Target, MDIS1-interacting receptor like kinase 2-like isoform X3 from Salvia hispanica: MELYENKLSGSIPKEAGNMTALVNLWINDNSLSGVIPQQIGNLHHLRILCMFMNKLSGPLPPTISNMSSLGTVDISSNTITGALPSEIGSMKLGILILDHNALTGTIPSAIGNMSDMRSLLLSSNNLNGPIPSTIGNISNLRDLLLSFNKLNGPIPSTEIFHIWSI

Starting binder, a 63-residue minibinder: MEPVFADDGPIIYLRDKKGNRVLYDKEEDQVYLIKNGKIAKQGSYDDPEMREIFEKAKEEYEK

Predicted structure:
Amino acid sequence: MELYENKLSGSIPKEAGNMTALVNLWINDNSLSGVIPQQIGNLHHLRILCMFMNKLSGPLPPTISNMSSLGTVDISSNTITGALPSEIGSMKLGILILDHNALTGTIPSAIGNMSDMRSLLLSSNNLNGPIPSTIGNISNLRDLLLSFNKLNGPIPSTEIFHIWSI
Amino acid sequence: MEPVFADDGPIIYLRDKKGNRVLYDKEEDQVYLIKNGKIAKQGSYDDPEMREIFEKAKEEYEK
């Protein structure tokens, strides 16, 4: 579904969660603001969620973990804040793109449970703390971009064959 | 913007340095060309124009 083509402003309405038959959602607009409503988690058939290049703020809603059909998420280039919720570790995502936001806190060790993940892009945020060693458990991971954050500690030494951007 | 080539099996995602995206959803047989945050073109991979869009984006990344 294409919701936008230009000059829409304001927030994503909670009623977006009523479109439960959606398979793809494209809300790529330079003017949308406010939070991602928790009702987005009602879109259980959604496979692709793209909300990039807006002014979305506030946290990733924890209800995103209820979206059991999601394969690809791109919410890059917004002002999303708060921590990555550990609930994200229960998702079967292949592609998670959250670069160029204002995420904080640590990368949760639960990320290592995302066995289907192939690409994880978290560059250009405010993430801190160590890179969790559990990232080495993601055997399908091919792209890991963590540059331009506040991460510290050692690079996990075992079994990391993936290229990552510093 | 950092270019991206990501293949999660059913979905292939491409992003260029300008932030344009090409996505190929193999299960729905749909290629999407996204420019300036908008879907500029969409269609089946069997459409020669859509196939060319996808293959050109893939070649650009591989350079």

The site is a row of target strands bearing W26, I48, D74, I95, I97 and L121, bordered by loops with R47, F52, D99 and R118. The binder faces it with its own strands and loops. All structures and outcomes here are model predictions, and none comes from experiment. Every substitution is in the binder, and each mutant is compared with the reference, the best design so far.

If the starting design acquires V4I and P10E, which way does binding move?

Result: Probably nowhere, so the reference stays. I4 rests on target L121 as valine does. E10 adds a salt bridge to target R47 while binder D8 leaves target I95, with no net benefit.

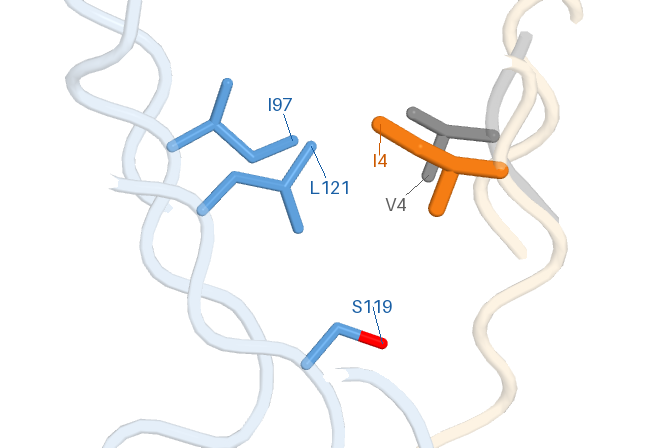
V4I near target I97, S119 and L121, with the old side chain gray, the new one orange and target residues blue. These views use one predicted model apiece and draw its polar contacts as dashes; some don't hold up in repeat predictions, and the text doesn't count them.

What is the verdict on A6V with I39F: tighter, looser or the same?

Result: The same, by prediction, and neither is kept. V6 extends alanine's contact with target I95 to R118 and S119. F39 trades target W26 for Y4.

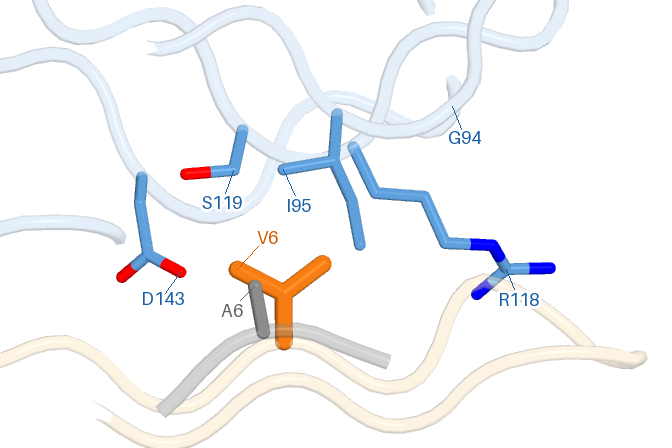
A6V beside target I95, R118 and S119.

Gain, loss or no change from E28F with I39M?

Result: A predicted gain, and both enter the reference. Where glutamate only grazes target V23 and R47, F28 lies against them, plausibly burying nonpolar surface. M39 keeps target W26 and exchanges target E2 for Y4, while binder K38 gains a salt bridge to target D29. The credit cannot be divided.

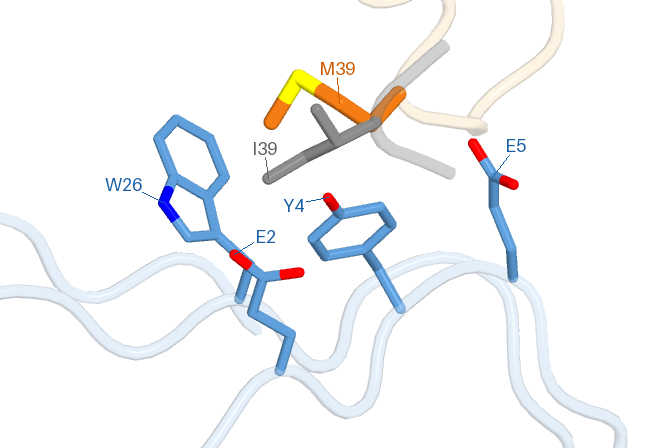
I39M with target E2, Y4, E5 and W26.

Tighter or looser binding after P3R?

Result: Looser, the model predicts, so P3 stays. This loop proline has no stable contact with the target, yet the mutant cannot be placed reliably. Contacts offer no explanation, though proline's rigidity may help shape the loop.

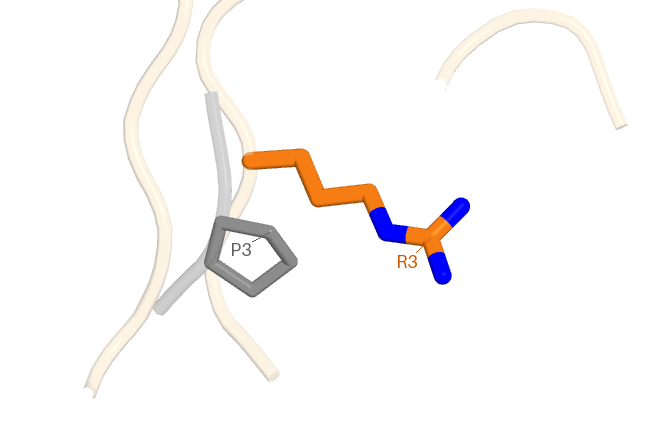
P3R, with no target residue close enough to draw.

Does I11V with I34F damage binding?

Result: It doesn't; predicted binding improves, and both are carried forward. The smaller V11 keeps target I48 but leaves G71. F34 retains target W26 and F52 and adds N28, and a ring may suit these aromatic neighbours. Other contacts shift too, including a new hydrogen bond from binder D8 to target T72, so neither substitution earns sole credit.

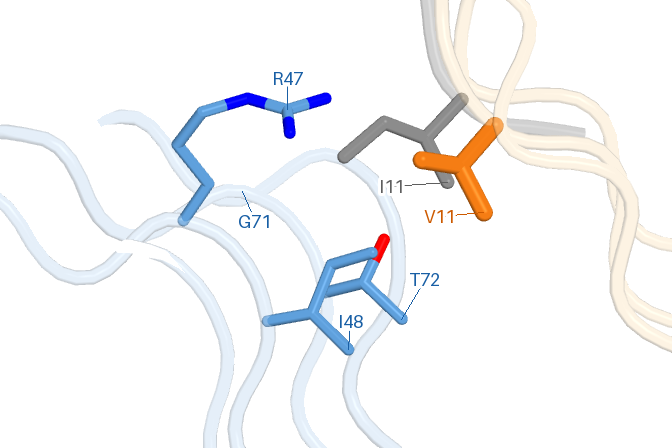
I11V near target I48, G71 and T72.

Is binding preserved in the mutant with N36G and Q42L?

Result: No, it is predicted to fall, and both are dropped. Binder positions 36 and 42 only skim the target, before and after. The bond from binder D8 to target T72 disappears, and glycine may loosen the loop, but the cause is unclear.

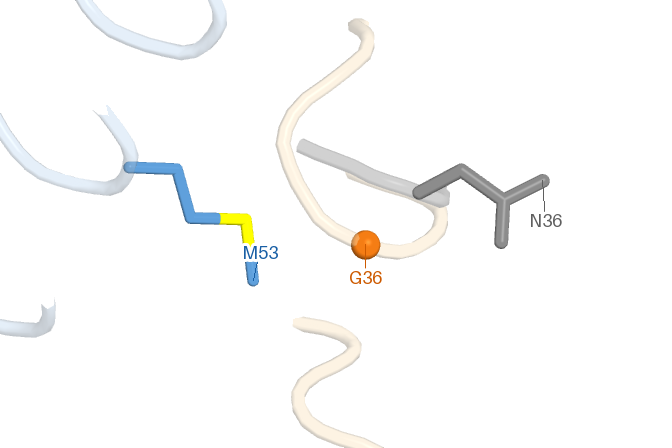
N36G near target M53.

Suppose the reference acquires F5Y and R21Q: which way does binding move?

Result: Most likely far downward, so neither is kept. Either ring at binder position 5 only brushes target S119 and D143. R21, in the third strand, leans on target F52, forms a salt bridge with D74 and hydrogen-bonds to S76. The shorter, neutral Q21 keeps only F52, making it the likelier cause.

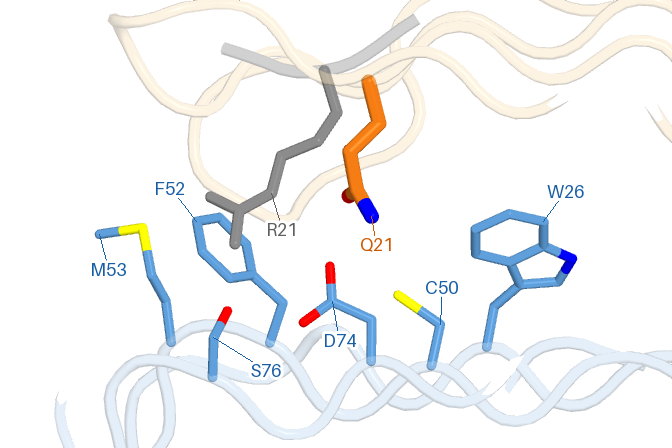
R21Q with target F52, D74 and S76.

Are R15K and M39K together tighter, looser or the same?

Result: Much looser in the prediction, and both are discarded. In the reference, R15 forms a salt bridge with target D99, and M39 sits against target Y4. The mutant has no dependable bound position. Lysine may poorly mimic arginine's geometry, or its charge may be unwelcome at 39; the pair cannot tell us which.

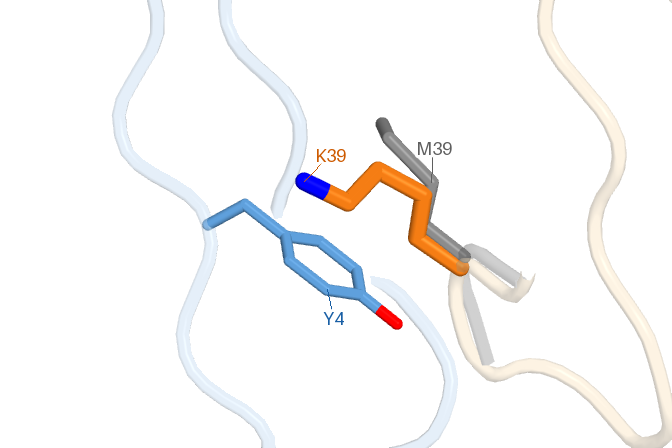
M39K near target Y4, with the mutant laid onto the earlier design's pose.

Do D25E and Y61K bring gain, loss or no change?

Result: A computed loss, so the reference stands. E25 gives up aspartate's salt bridge to target R47 and hydrogen-bonds to N24. Binder E27 and F28 also lose packing against that arginine, suggesting the longer side chain unsettles this corner. In the helix, K61 loses tyrosine's marginal contact with target D143 and may contribute.

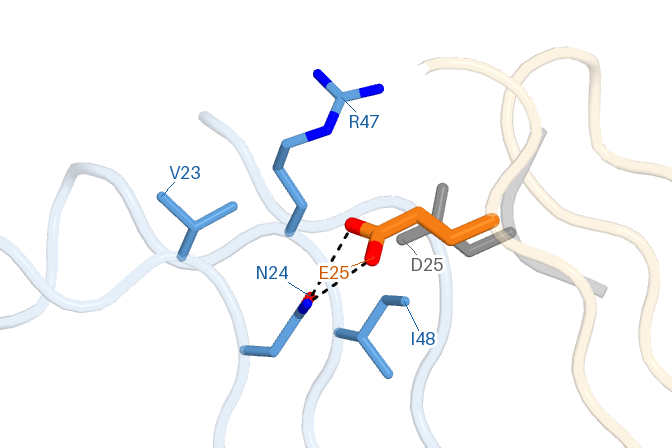
D25E among target V23, N24, R47 and I48.

Is binding tighter or looser with F34L and M39L?

Result: Looser, as modelled, and neither is adopted. L34 still meets target W26 and F52 but misses N28, while L39 keeps target Y4. Binder D7 gains a salt bridge to target R118, without rescuing the pair. The result fits a preference for a ring at 34, without isolating it.

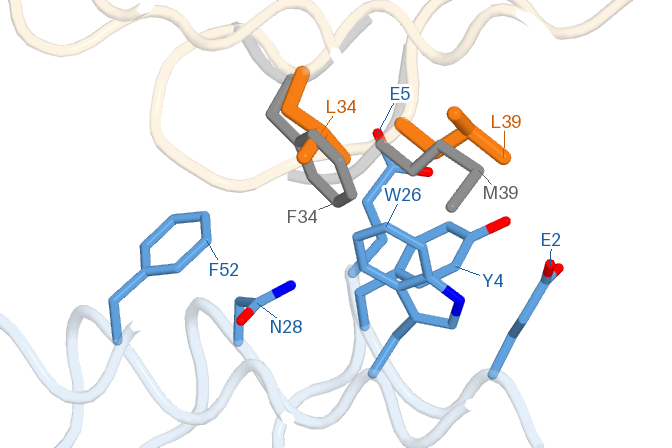
F34L and M39L with target Y4, W26, N28 and F52.

Does R21M harm binding?

Result: It does; predicted binding suffers, and R21 stays. Methionine touches target W26 and abandons F52, D74 and S76, while contacts elsewhere rearrange. Both replacements at this position lose the polar bonds, which suggests that arginine's charged tip matters.

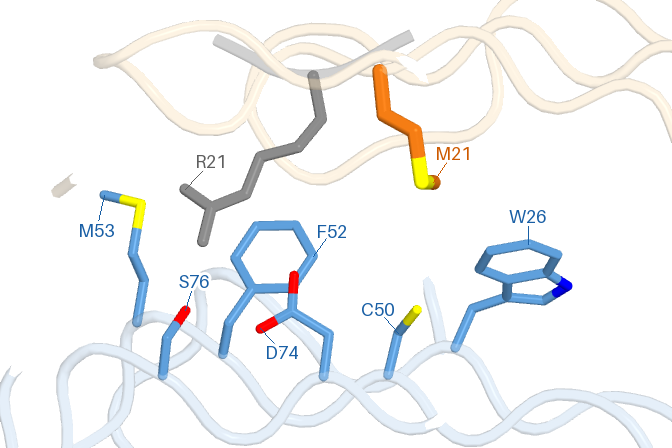
R21M with target W26, F52, D74 and S76.

Does the Y13F mutant preserve binding?

Result: No, the model expects it to weaken, so Y13 remains. The ring in the second strand still lies against target D74 and I97. Removing the hydroxyl removes the hydrogen bond to D74, probably leaving that carboxylate less well satisfied.

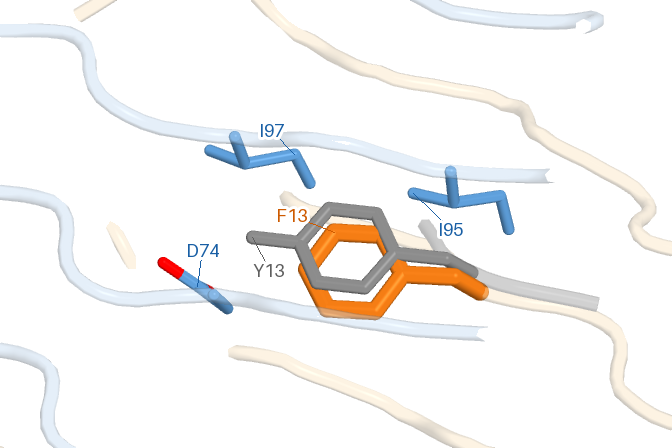
Y13F near target D74, I95 and I97.

If the reference acquires A6L, where does binding go?

Result: Upward, most likely, and this becomes the reference. From the first strand, alanine meets only target I95, whereas leucine also reaches I97, S119, L121 and D143. It seems to fill a largely hydrophobic patch that the earlier valine does not span. The gain comes despite binder D8 losing its bond to target T72.

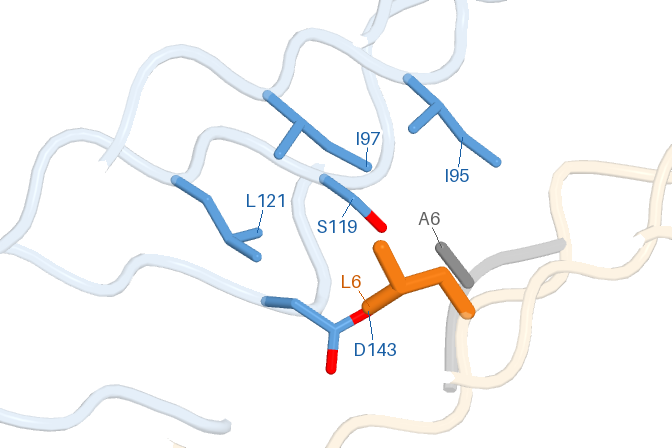
A6L with target I95, I97, S119, L121 and D143.

What is the verdict on N36S: tighter, looser or the same?

Result: Looser, by computation, so it is set aside. In this reference, N36 makes a backbone hydrogen bond to target N30. S36 lacks it and only skirts target D29 and M53, although binder K38 gains a salt bridge to D29. Serine may favor a different loop shape.

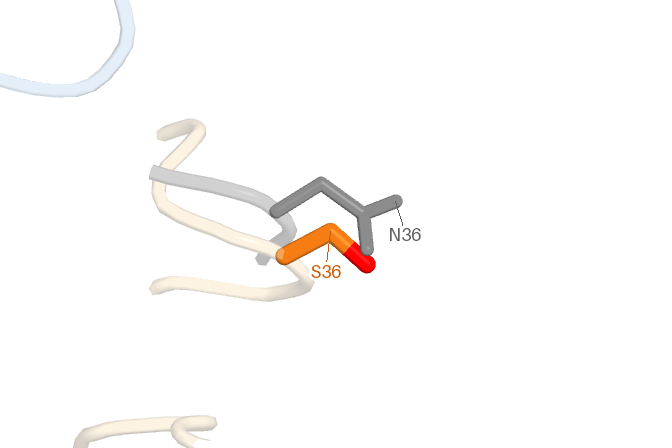
N36S, with no target residue within drawing range.

Gain, loss or no change from P10K with L23I?

Result: A modelled gain, and both join the reference. Neither proline nor lysine at binder position 10 holds a contact with the target. I23 keeps target W26 but leaves I48. The contacts do not explain the improvement, though isoleucine generally suits a strand.

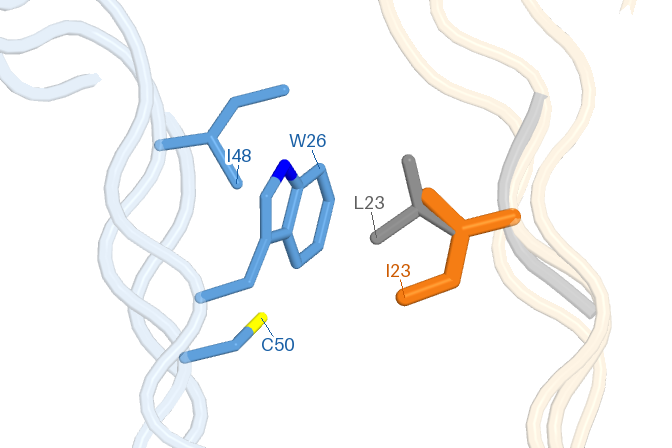
L23I near target W26, I48 and C50.

Tighter or looser binding after Q30M and N36D?

Result: Neither, really, in the prediction, and the reference is unchanged. Binder position 30 makes no lasting target contact either way. D36 loses the backbone bond to target N30, while binder Q42 gains a hydrogen bond to target E2. Either something compensates, or the N30 bond alone does not explain the serine result.

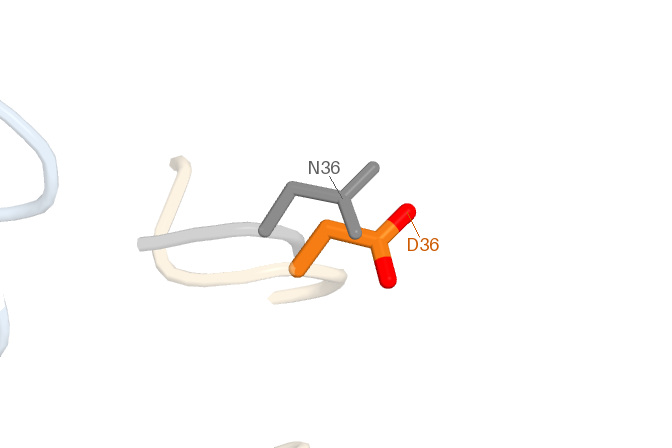
N36D, with no target residue near enough to show.

The best design carries A6L, P10K, I11V, L23I, E28F, I34F and I39M, and is predicted to bind far better than the start, with a confidently modelled interface: MEPVFLDDGKVIYLRDKKGNRVIYDKEFDQVYLFKNGKMAKQGSYDDPEMREIFEKAKEEYEK

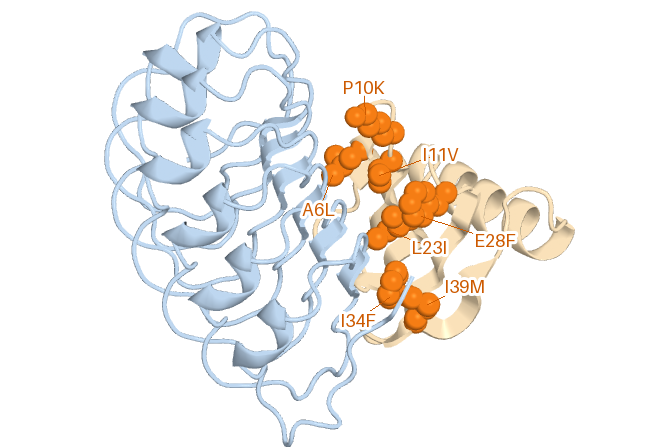
The final complex, with the target pale blue, the binder pale orange and side chains that differ from the start as orange spheres.

For this target, the predictions favor a polar centre flanked by hydrophobic contacts. Keep the binder's R21 for target D74 and S76, and its Y13 for the hydroxyl bond to D74. Use leucine at 6 to cover target I95, I97 and L121. Paired substitutions give less certain support to R15 opposite target D99, the short D25 and aromatic F28 beside target R47, and F34 against target W26 and F52. Binder I23 and M39 complete the nonpolar cover of W26, and V11 meets target I48.

Avoid neutral replacements at binder position 21, phenylalanine at 13, arginine at 3, and serine or possibly glycine at 36. An extra salt bridge at the edge does not by itself assure better predicted binding.